A tyrosine stood on a helix at one side of this binding site, with a hydrophobic patch beside it, a strand along one edge and charged residues around the rim. The target was an archaeal RelE/ParE family toxin from a type II toxin-antitoxin system, possibly a single domain of it, and the binder was a nanobody. All structures and binding outcomes here were predicted, and none was tested by experiment.

Target sequence: MNYEVHLSSNAYSFLKRLEKGYRTRIIGKLEMLSREPYMKDVKKIAGRKESLFRVRVGPYRILYEVLEEKKVILVIKIDKRSRVYR

Starting nanobody: QVQLVESGGGLVQAGGSLRLSCVVSGSTFVYLRMGWYRQAPGKQRELVAAIGVGGRTSYVDSVKGRFTISKDNAKKTVYLQMNSLKPEDTADYFCNLKLLSPRGLNVWGQGTQVTVSS

Predicted structure:
């Protein structure tokens, strides 16, 4: 069963500005996550949100939340390593 | 905005072949995947085949080895090559584009009928 993938406005705008090569790679990773949101190469992020994860694509990180009740992956932020965290 | 137009359906005998085409018009900047769905009378629409932006494909088990999804980025067209057709493949076939947007929208074509006679 596939999860729906929803982007925050910030993540969507960032993805639109990326060069085609990295945009394609990031979208490819999002498609893989839609099938397997808990893949071995993702990391669960410690904190208040128990369903918060991140995954790497080259120099970029994808920060996302898994909403299990609705079967949705919410992509919160896409950015370079130093910018994706607080 | 974005429109999908299917073509290539028709009447064919069992064992025959058809090639469906789906032309995307309008500007699509960011999408997750394109796919073909089918719906027989009185049944729910089901996924048949999908192709991601990076070219990864997937198929429902009943069509593996018989159907091939492909795309031509220059022509903004997605194809479904259907070989070894069976009466069970009779359905309306719909092209789908899954957009990556804050709303998570799907775009559908109007469909093309495939009828496989025994």
């Amino acid at each position: 069963m596939n999860y729906e993938v929803h982007l925050s406005s910030n993540a969507y705008s960032f993805l639109k500005r990326l060069e085609k090569g990295y945009r394609t790679r990031i979208i490819g990773k999002l498609e893989m996550l839609s099938r397997e949101p808990y893949m071995k190469d993702v990391k669960k992020i410690a904190g208040r949100k128990e369903s918060l994860f991140r995954v790497r694509v080259g120099p970029y990180r994808i920060l996302y939340e898994v909403l299990e009740e609705k079967k949705v992956i919410l992509v919160i932020k896409i950015d370079k390593r130093s910018r994706v965290y607080r | 905005q974005v429109q999908l137009v299917e073509s290539g359906g028709g009447l064919v005998q069992a064992g025959g072949s058809l090639r469906l085409s789906c032309v995307v018009s309008g500007s699509t900047f960011v999408y997750l995947r394109m796919g073909w769905y089918r719906q027989a009378p009185g049944k729910q629409r089901e996924l048949v085949a999908a192709i991601g932006v990076g070219g990864r494909t997937s198929y429902v088990d009943s069509v593996k080895g018989r159907f091939t999804i492909s795309k031509d980025n220059a022509k903004k067209t997605v194809y479904l090559q259907m070989n070894s057709l069976k009466p069970e493949d009779t359905a309306d076939y719909f092209c789908n584009l899954k957009l990556l947007s804050p709303r998570g929208l799907n775009v559908w074509g109007q469909g093309t009928q495939v009828t496989v006679s025994s």

Numbering runs sequentially along each chain and follows no antibody scheme. Mutations are always in the binder, and their contact partners are in the target. Each variant was built on the baseline, the best design up to that point, and was carried forward only where stated.

## Variant 1

The first variant was Phe29Met + Leu32Arg + Gly52Asn + Gly104Phe. Leu32, in CDR1, had rested against the target's Val5, Leu30 and Glu31. Gly52 and Gly104 had grazed Glu31 and His6, and Phe29 had no lasting partner. With these mutations, the binder was predicted to bind far less tightly. It could not be placed reliably, perhaps because Arg32 brought a charge to a largely hydrophobic spot.

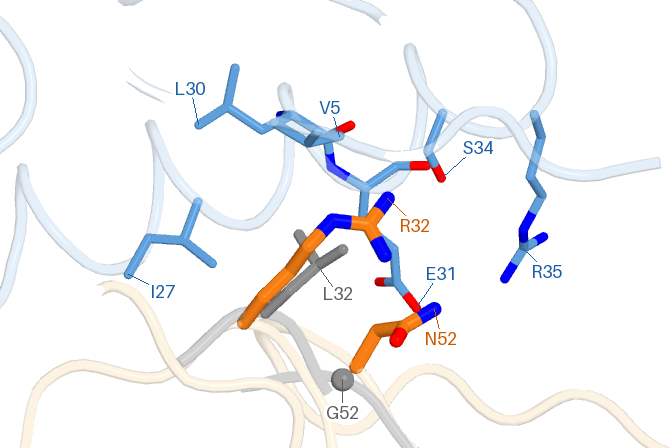
Leu32Arg and Gly52Asn are overlaid on the baseline pose near Val5, Leu30 and Glu31, with old side chains gray, new ones orange and target residues blue. Dashes in these pictures mark polar contacts in a single prediction; the text counts only contacts that most of the models share.

## Variant 2

Leu100Lys replaced a CDR3 leucine that lay against the target's Val5, Leu7 and Ile27. When it was introduced into the baseline, predicted binding declined sharply. No dependable binding mode emerged. These hydrocarbon side chains offer nothing to compensate a lysine's charge for the loss of water, which probably explained the result.

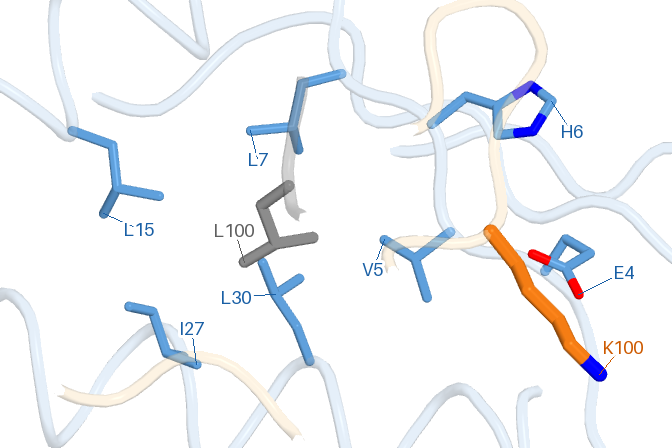
Leu100Lys is overlaid on the baseline pose beside Val5, Leu7 and Ile27.

## Variant 3

In Val30Asp + Gly52Asn + Lys98Asn, the valine had touched the target's Tyr12, Leu15 and Ile27, the glycine had brushed Glu31, and the lysine had formed a salt bridge with Glu4. Given these mutations, predicted binding dropped. Asp30 paired with Arg23 and kept Ile27, Asn52 hydrogen-bonded to Glu31, and Asn98 found no partner. The new polar contacts apparently did not repay the lost hydrophobic contact and Glu4 bridge.

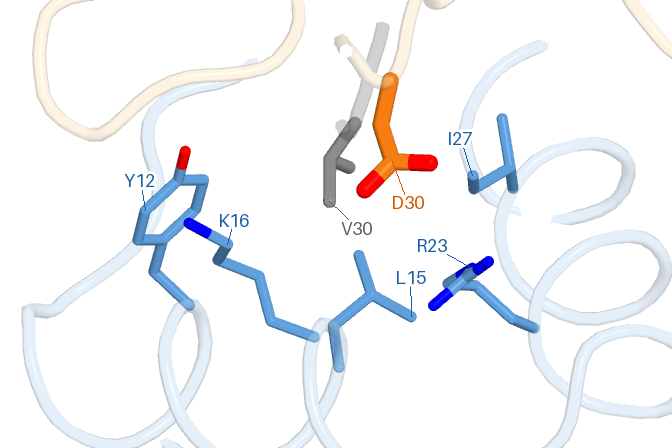
Val30Asp is shown among Tyr12, Leu15, Arg23 and Ile27.

## Variant 4

Phe29Asp + Lys98Asn + Leu100Tyr + Gly104Asn changed the unengaged Phe29 and three CDR3 residues: the lysine paired with Glu4, the leucine on the hydrophobic patch and the glycine near His6. With this set, the binder appeared in the model to bind much less tightly. Its position was too uncertain for contacts to reveal a cause.

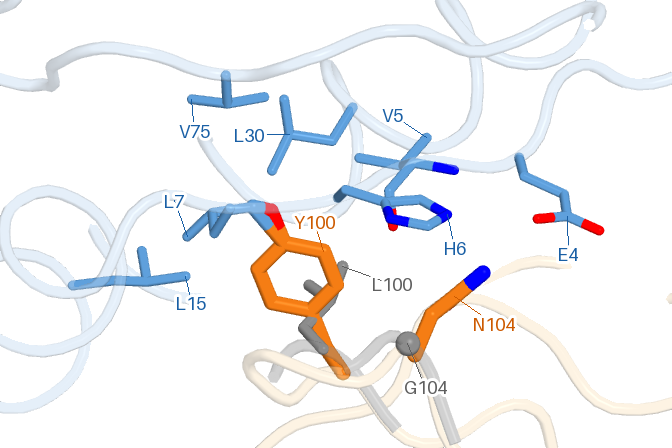
Leu100Tyr and Gly104Asn are shown near Val5, His6 and Leu7.

## Variant 5

Phe29Asp was next tried alone, replacing a CDR1 ring that made no consistent contact. When it entered the baseline, predicted binding improved, and the mutation was kept. Asp29 formed a salt bridge with the target's Arg23. An acid probably suited this basic rim, and unlike Asp30 it displaced no hydrophobic contact. The loss in variant 4 therefore likely came from the CDR3 mutations.

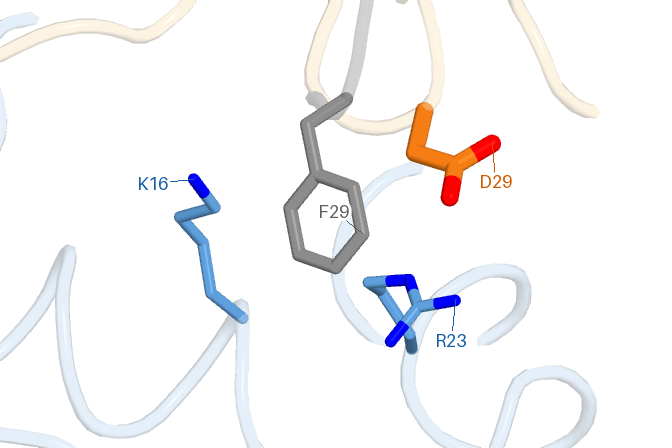
Phe29Asp is shown beside Lys16 and Arg23.

## Variant 6

Asp29Ala + Arg33Ala + Ser101Gly + Pro102Leu altered the aspartate paired with Arg23, an arginine bonded to Glu31 and Ser34, and two CDR3 residues resting on Tyr12. Predicted binding, given these mutations, fell steeply. Neither alanine engaged the target. Gly101 made a backbone hydrogen bond with Leu7, and Leu102 met Ser8 and Ser9. The binder also shifted, losing its contact from Leu32 to Val5 and its bridge from Lys98 to Glu4, so the damage may have been spread across the interface.

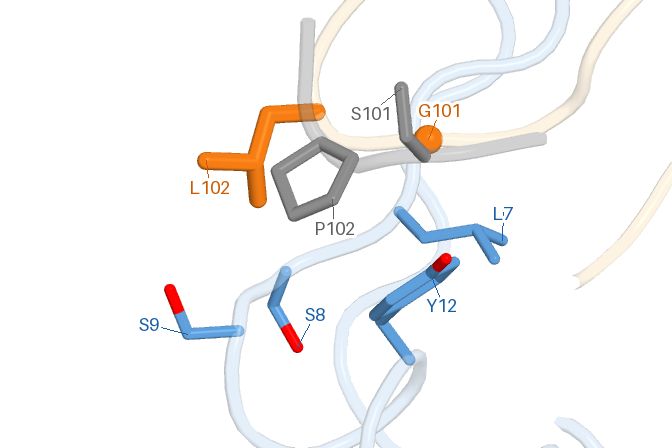
Pro102Leu and Ser101Gly are shown with Leu7, Ser8, Ser9 and Tyr12.

## Variant 7

This variant was Asp29Ser + Leu32Gly + Arg33Phe + Gly52Ile. Asp29 had paired with Arg23 and Leu32 had covered the target's Val5 and Leu30, while Leu32, Arg33 and Gly52 all reached Glu31. With these replacements, the binder was predicted to bind far more weakly. No credible complex was obtained. Removing salt bridges together with the leucine side chain plausibly left CDR1 too little to hold.

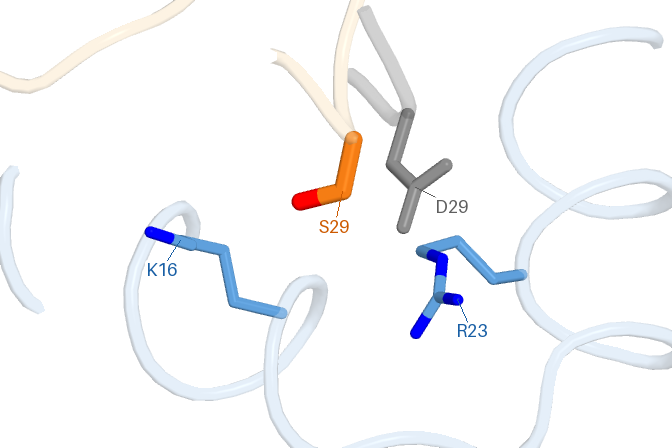
Asp29Ser is overlaid on the baseline pose near Lys16 and Arg23.

## Variant 8

In Gly54Ala + Ser101Gly + Arg103Ile + Gly104Gln, Ser101 had leaned on the target's Tyr12 and Gly104 had skimmed His6, while Gly54 and Arg103 had no regular partners. When the set was introduced, predicted binding improved, and this became the baseline.

Gly101 hydrogen-bonded to Leu7, backbone to backbone. Ile103 settled against His6, and Gln104 lay against Glu4 while bonding to the Val5 backbone. Ala54 lightly touched Thr24 and Gly28. Closer engagement of the target's strand seemed to outweigh losses that included the Lys98 salt bridge and Pro102's contact with Tyr12, although no single mutation could be credited.

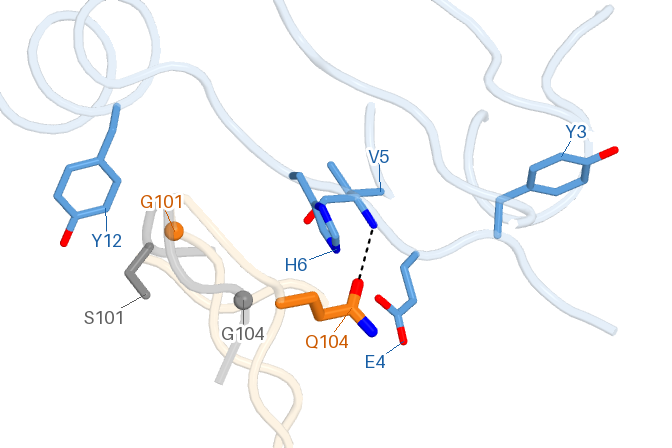
Gly104Gln and Ser101Gly are shown with Glu4, Val5, His6 and Tyr12.

## Variant 9

Val30Tyr + Tyr31Glu + Val53Leu + Gly101Met replaced the valines on Tyr12 and Ile27, a tyrosine just reaching Ile27, and the glycine bonded to Leu7. Given these mutations, predicted binding dropped heavily. The binder had no well-defined position. Three side chains had grown at once, so crowding was one possible cause.

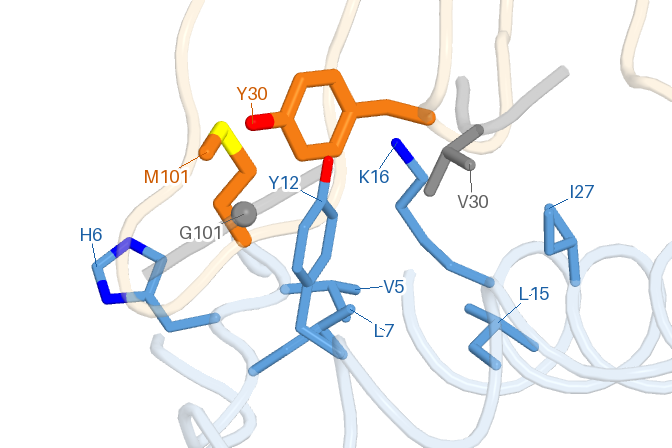
Val30Tyr and Gly101Met are overlaid on the baseline pose near Leu7, Tyr12 and Ile27.

## Variant 10

Arg33Ser shortened a CDR1 residue that formed a salt bridge with the target's Glu31 and a hydrogen bond with Ser34, but also lay near the positive Arg35. With this mutation, the binder was predicted to bind about as tightly, and the baseline stood. Ser33 only brushed Glu31. Relief from charge repulsion may have offset the lost bonds.

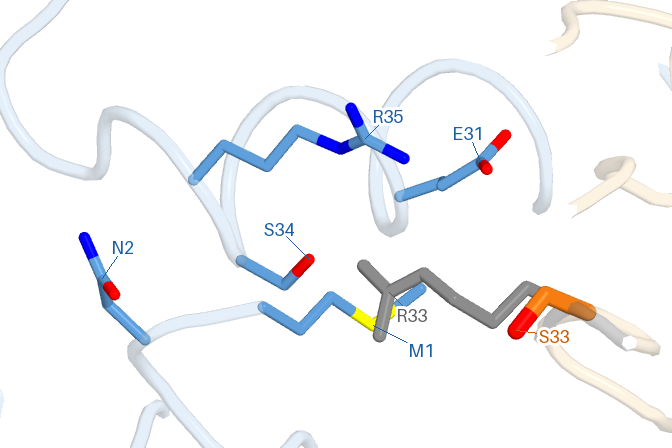
Arg33Ser is shown with Glu31, Ser34 and Arg35.

## Variant 11

Tyr31Lys + Leu32Ala + Arg33Ala changed the tyrosine at the edge of Ile27, the leucine against the target's Val5, Leu30 and Glu31, and the arginine paired with Glu31. When these were introduced, predicted binding declined severely. The model could not settle on a pose. Since Arg33 had been dispensable in variant 10, the shortened residue 32 or the new charge at 31 was the likelier cause.

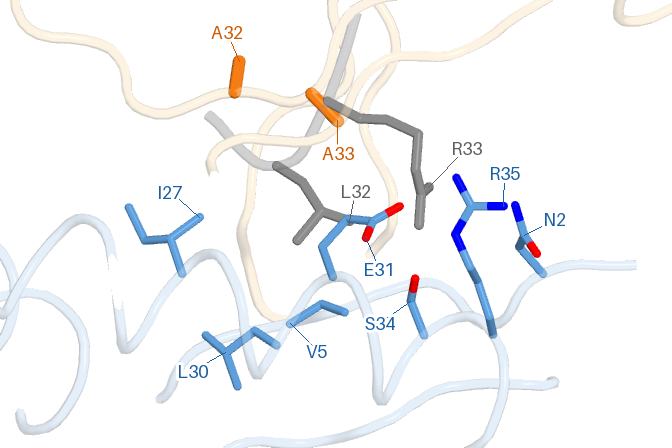
Leu32Ala and Arg33Ala are overlaid on the baseline pose near Val5, Leu30 and Glu31.

## Variant 12

Asp29Ser + Tyr31His + Arg56Ser + Gly101Tyr came next. Asp29 by now only grazed Arg23, Tyr31 grazed Ile27, Arg56 sat near the like-charged Arg35, and Gly101 bonded to Leu7. Predicted binding, given this combination, fell a long way. Ser29 and His31 made only faint contacts, and Ser56 hydrogen-bonded to Glu31. Tyr101 spread over Leu7, Ser9 and Tyr12 but lacked the backbone bond, which may have mattered more than the added surface.

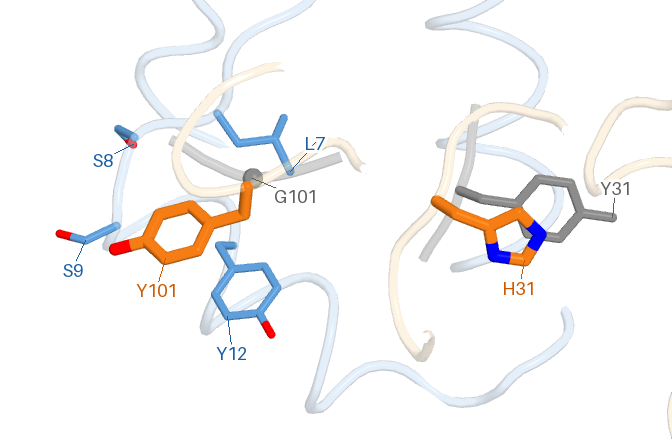
Gly101Tyr and Tyr31His are shown with Leu7, Ser9 and Tyr12.

## Variant 13

In Tyr31Leu + Leu32Val + Val53Leu + Pro102Ile, residues 31 and 53 had bordered Ile27, Leu32 had covered the target's Val5 and Leu30, and Pro102 had skimmed His6 and Leu7. With these mutations, the binder was predicted to bind much less tightly. No trustworthy pose remained. All the replacements were hydrophobic, suggesting that side-chain shape or loop geometry also mattered.

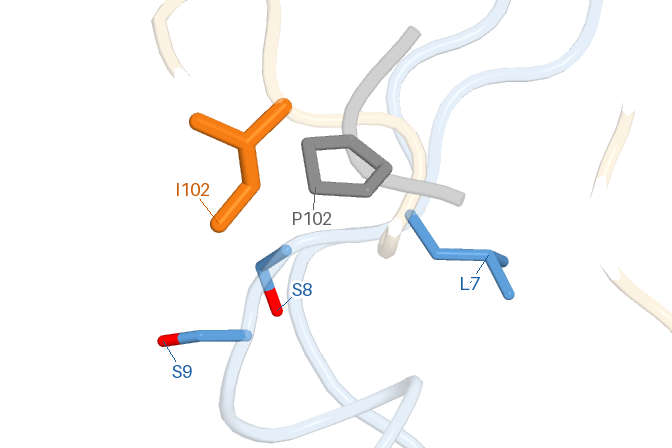
Pro102Ile is shown beside Leu7, Ser8 and Ser9.

## Variant 14

Gly52Arg + Arg56Leu + Leu100Met + Gln104Val changed CDR2 residues near Glu31 and Arg35, the leucine on Val5 and Ile27, and the glutamine bonded to the Val5 backbone. When they were added to the baseline, predicted binding declined greatly. The arrangement was unresolved, leaving the cause open, though a valine side chain cannot reproduce glutamine's hydrogen bonding.

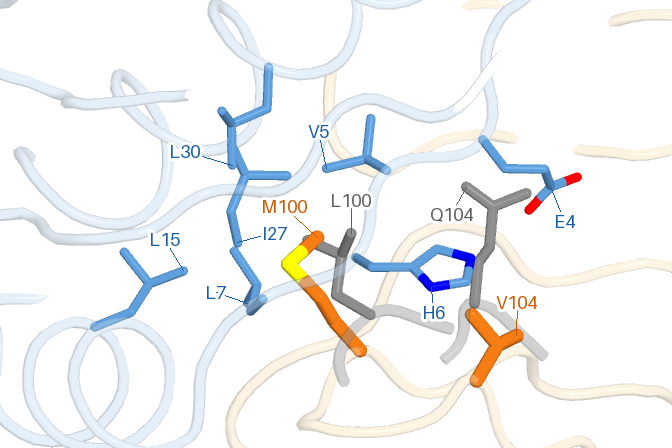
Leu100Met and Gln104Val are shown with Glu4, Val5, Leu7 and Ile27.

## Variant 15

Val30Leu + Arg33Ser + Leu105Arg replaced a valine that now touched only Tyr12, the arginine between Glu31 and Arg35, and a leucine with no stable contact. Given these mutations, predicted binding rose, and all three were carried forward.

The binder's Leu30 reached Tyr12, Leu15, Lys16 and Arg23, and Leu100 regained contact with Leu7. Neither Ser33 nor Arg105 engaged the target. The longer leucine may have filled the helical surface better, but it was never tested alone.

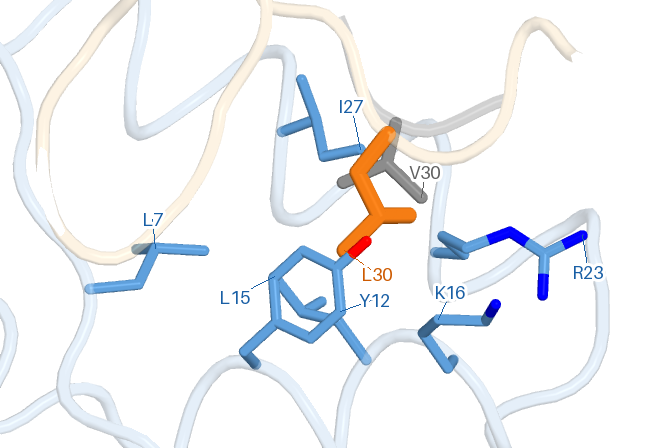
Val30Leu is shown among Tyr12, Leu15, Lys16 and Arg23.

## Variant 16

This variant was Asp29Gln + Leu30Ile + Arg56Lys + Leu100Ile. Asp29 now paired with Lys16, and Arg56 paired with Glu31 while touching Met32. The leucines lay around Tyr12 and on the hydrophobic patch. With these mutations, the binder was predicted to bind far less tightly. Both salt bridges vanished, and Lys56 remained near Arg35. Ile30 touched only Lys16 and Ile27, and Ile100 only Leu7. Isoleucine branches closer to the backbone than leucine, which may have spoiled the fit.

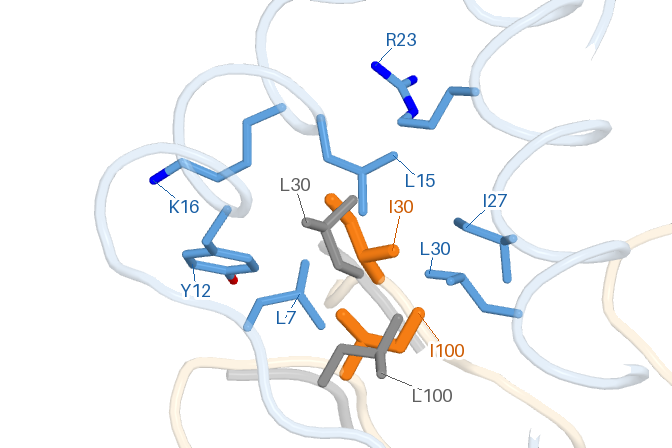
Leu30Ile and Leu100Ile are shown with Leu7, Tyr12, Lys16 and Ile27.

## Variant 17

Leu100Tyr, alone this time, put a ring where leucine met the target's Val5, Leu7 and Ile27. When it was introduced, predicted binding declined markedly. Tyr100 kept those partners and added the target's Tyr12 and Leu30, but the binder's Leu32 lost Val5. The ring may have been too bulky, disturbing its neighbor even as it touched more of the target.

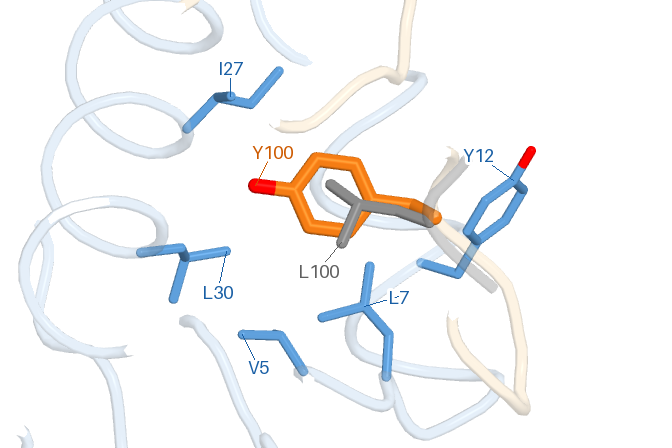
Leu100Tyr is shown among Val5, Leu7, Tyr12, Ile27 and the target's Leu30.

## Variant 18

Leu30Val + Leu32His + Ser58Phe + Gly101Gln replaced both CDR1 leucines at the interface, a serine hydrogen-bonded to Arg35, and the glycine bonded to Leu7. Predicted binding, given this set, dropped far below the baseline. Val30 touched only Ile27 and His32 only Glu31, while Phe58 rested on Arg35 and Gln101 grazed Tyr12. A backbone bond to Leu7 now came from Pro102, but Leu100 lost its contact there. Thinner hydrophobic coverage was a likely cause.

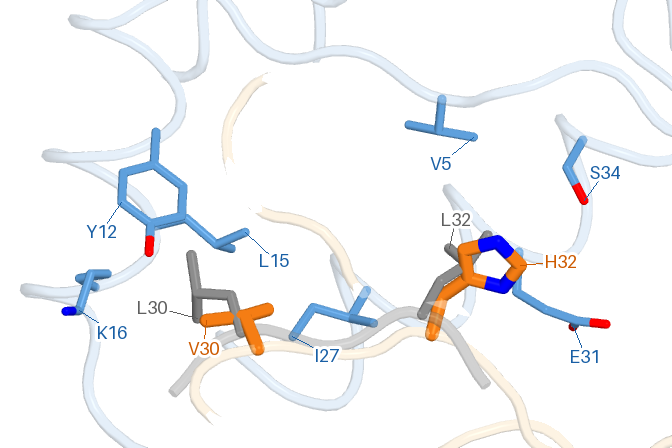
Leu32His and Leu30Val are shown with Val5, Tyr12, Ile27 and Glu31.

## Variant 19

Leu99Ile changed a CDR3 residue with no persistent target contact. With it, the binder was predicted to bind about as tightly, and the baseline was retained. Ile99 also stayed clear of the target, which probably explained why this swap was tolerated.

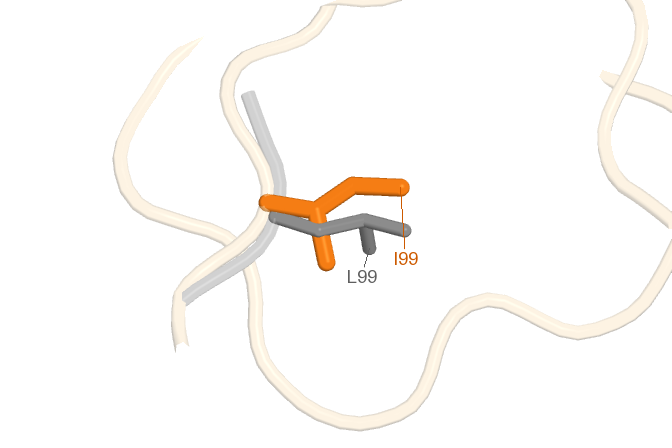
Leu99Ile is shown with no target residue close enough to draw.

## What the target favored

The best design was variant 15, carrying Phe29Asp + Val30Leu + Arg33Ser + Gly54Ala + Ser101Gly + Arg103Ile + Gly104Gln + Leu105Arg. It was predicted to bind far better than the starting nanobody, with a confidently modelled interface.

Final sequence: QVQLVESGGGLVQAGGSLRLSCVVSGSTDLYLSMGWYRQAPGKQRELVAAIGVAGRTSYVDSVKGRFTISKDNAKKTVYLQMNSLKPEDTADYFCNLKLLGPIQRNVWGQGTQVTVSS

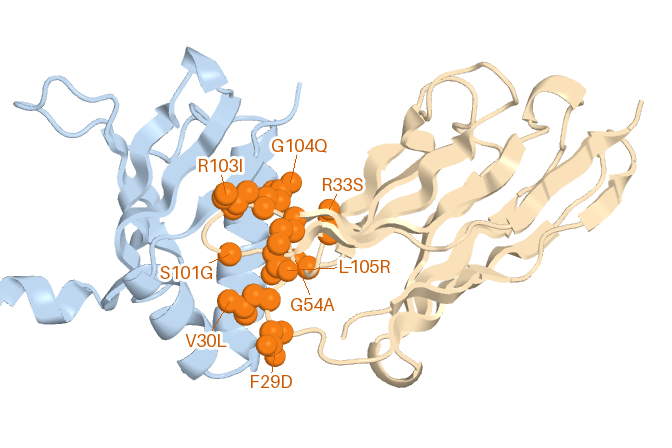
The final complex is shown with the target pale blue, the binder pale orange and side chains that differ from the start as orange spheres.

The predictions favored an aliphatic center: binder Leu100 on Val5, Leu7 and Ile27, Leu32 on the target's Val5 and Leu30, binder Leu30 beside Tyr12 and Leu15, and Val53 on Thr24 and Ile27. Along the target's strand, they favored Gly101 and Gln104 for backbone hydrogen bonds, with Ile103 against His6. At the rim, an acid at binder position 29 suited Lys16 and Arg23, while Arg56 paired with Glu31 and Ser58 bonded to Arg35. Of these preferences, only Leu100 and Asp29 were supported by single mutations.

Binder positions 33 and 99 tolerated the single changes tried. The predictions argued most clearly against lysine or tyrosine at position 100. Less directly, they argued against replacing Leu32, putting an acid at position 30, or enlarging Gly101.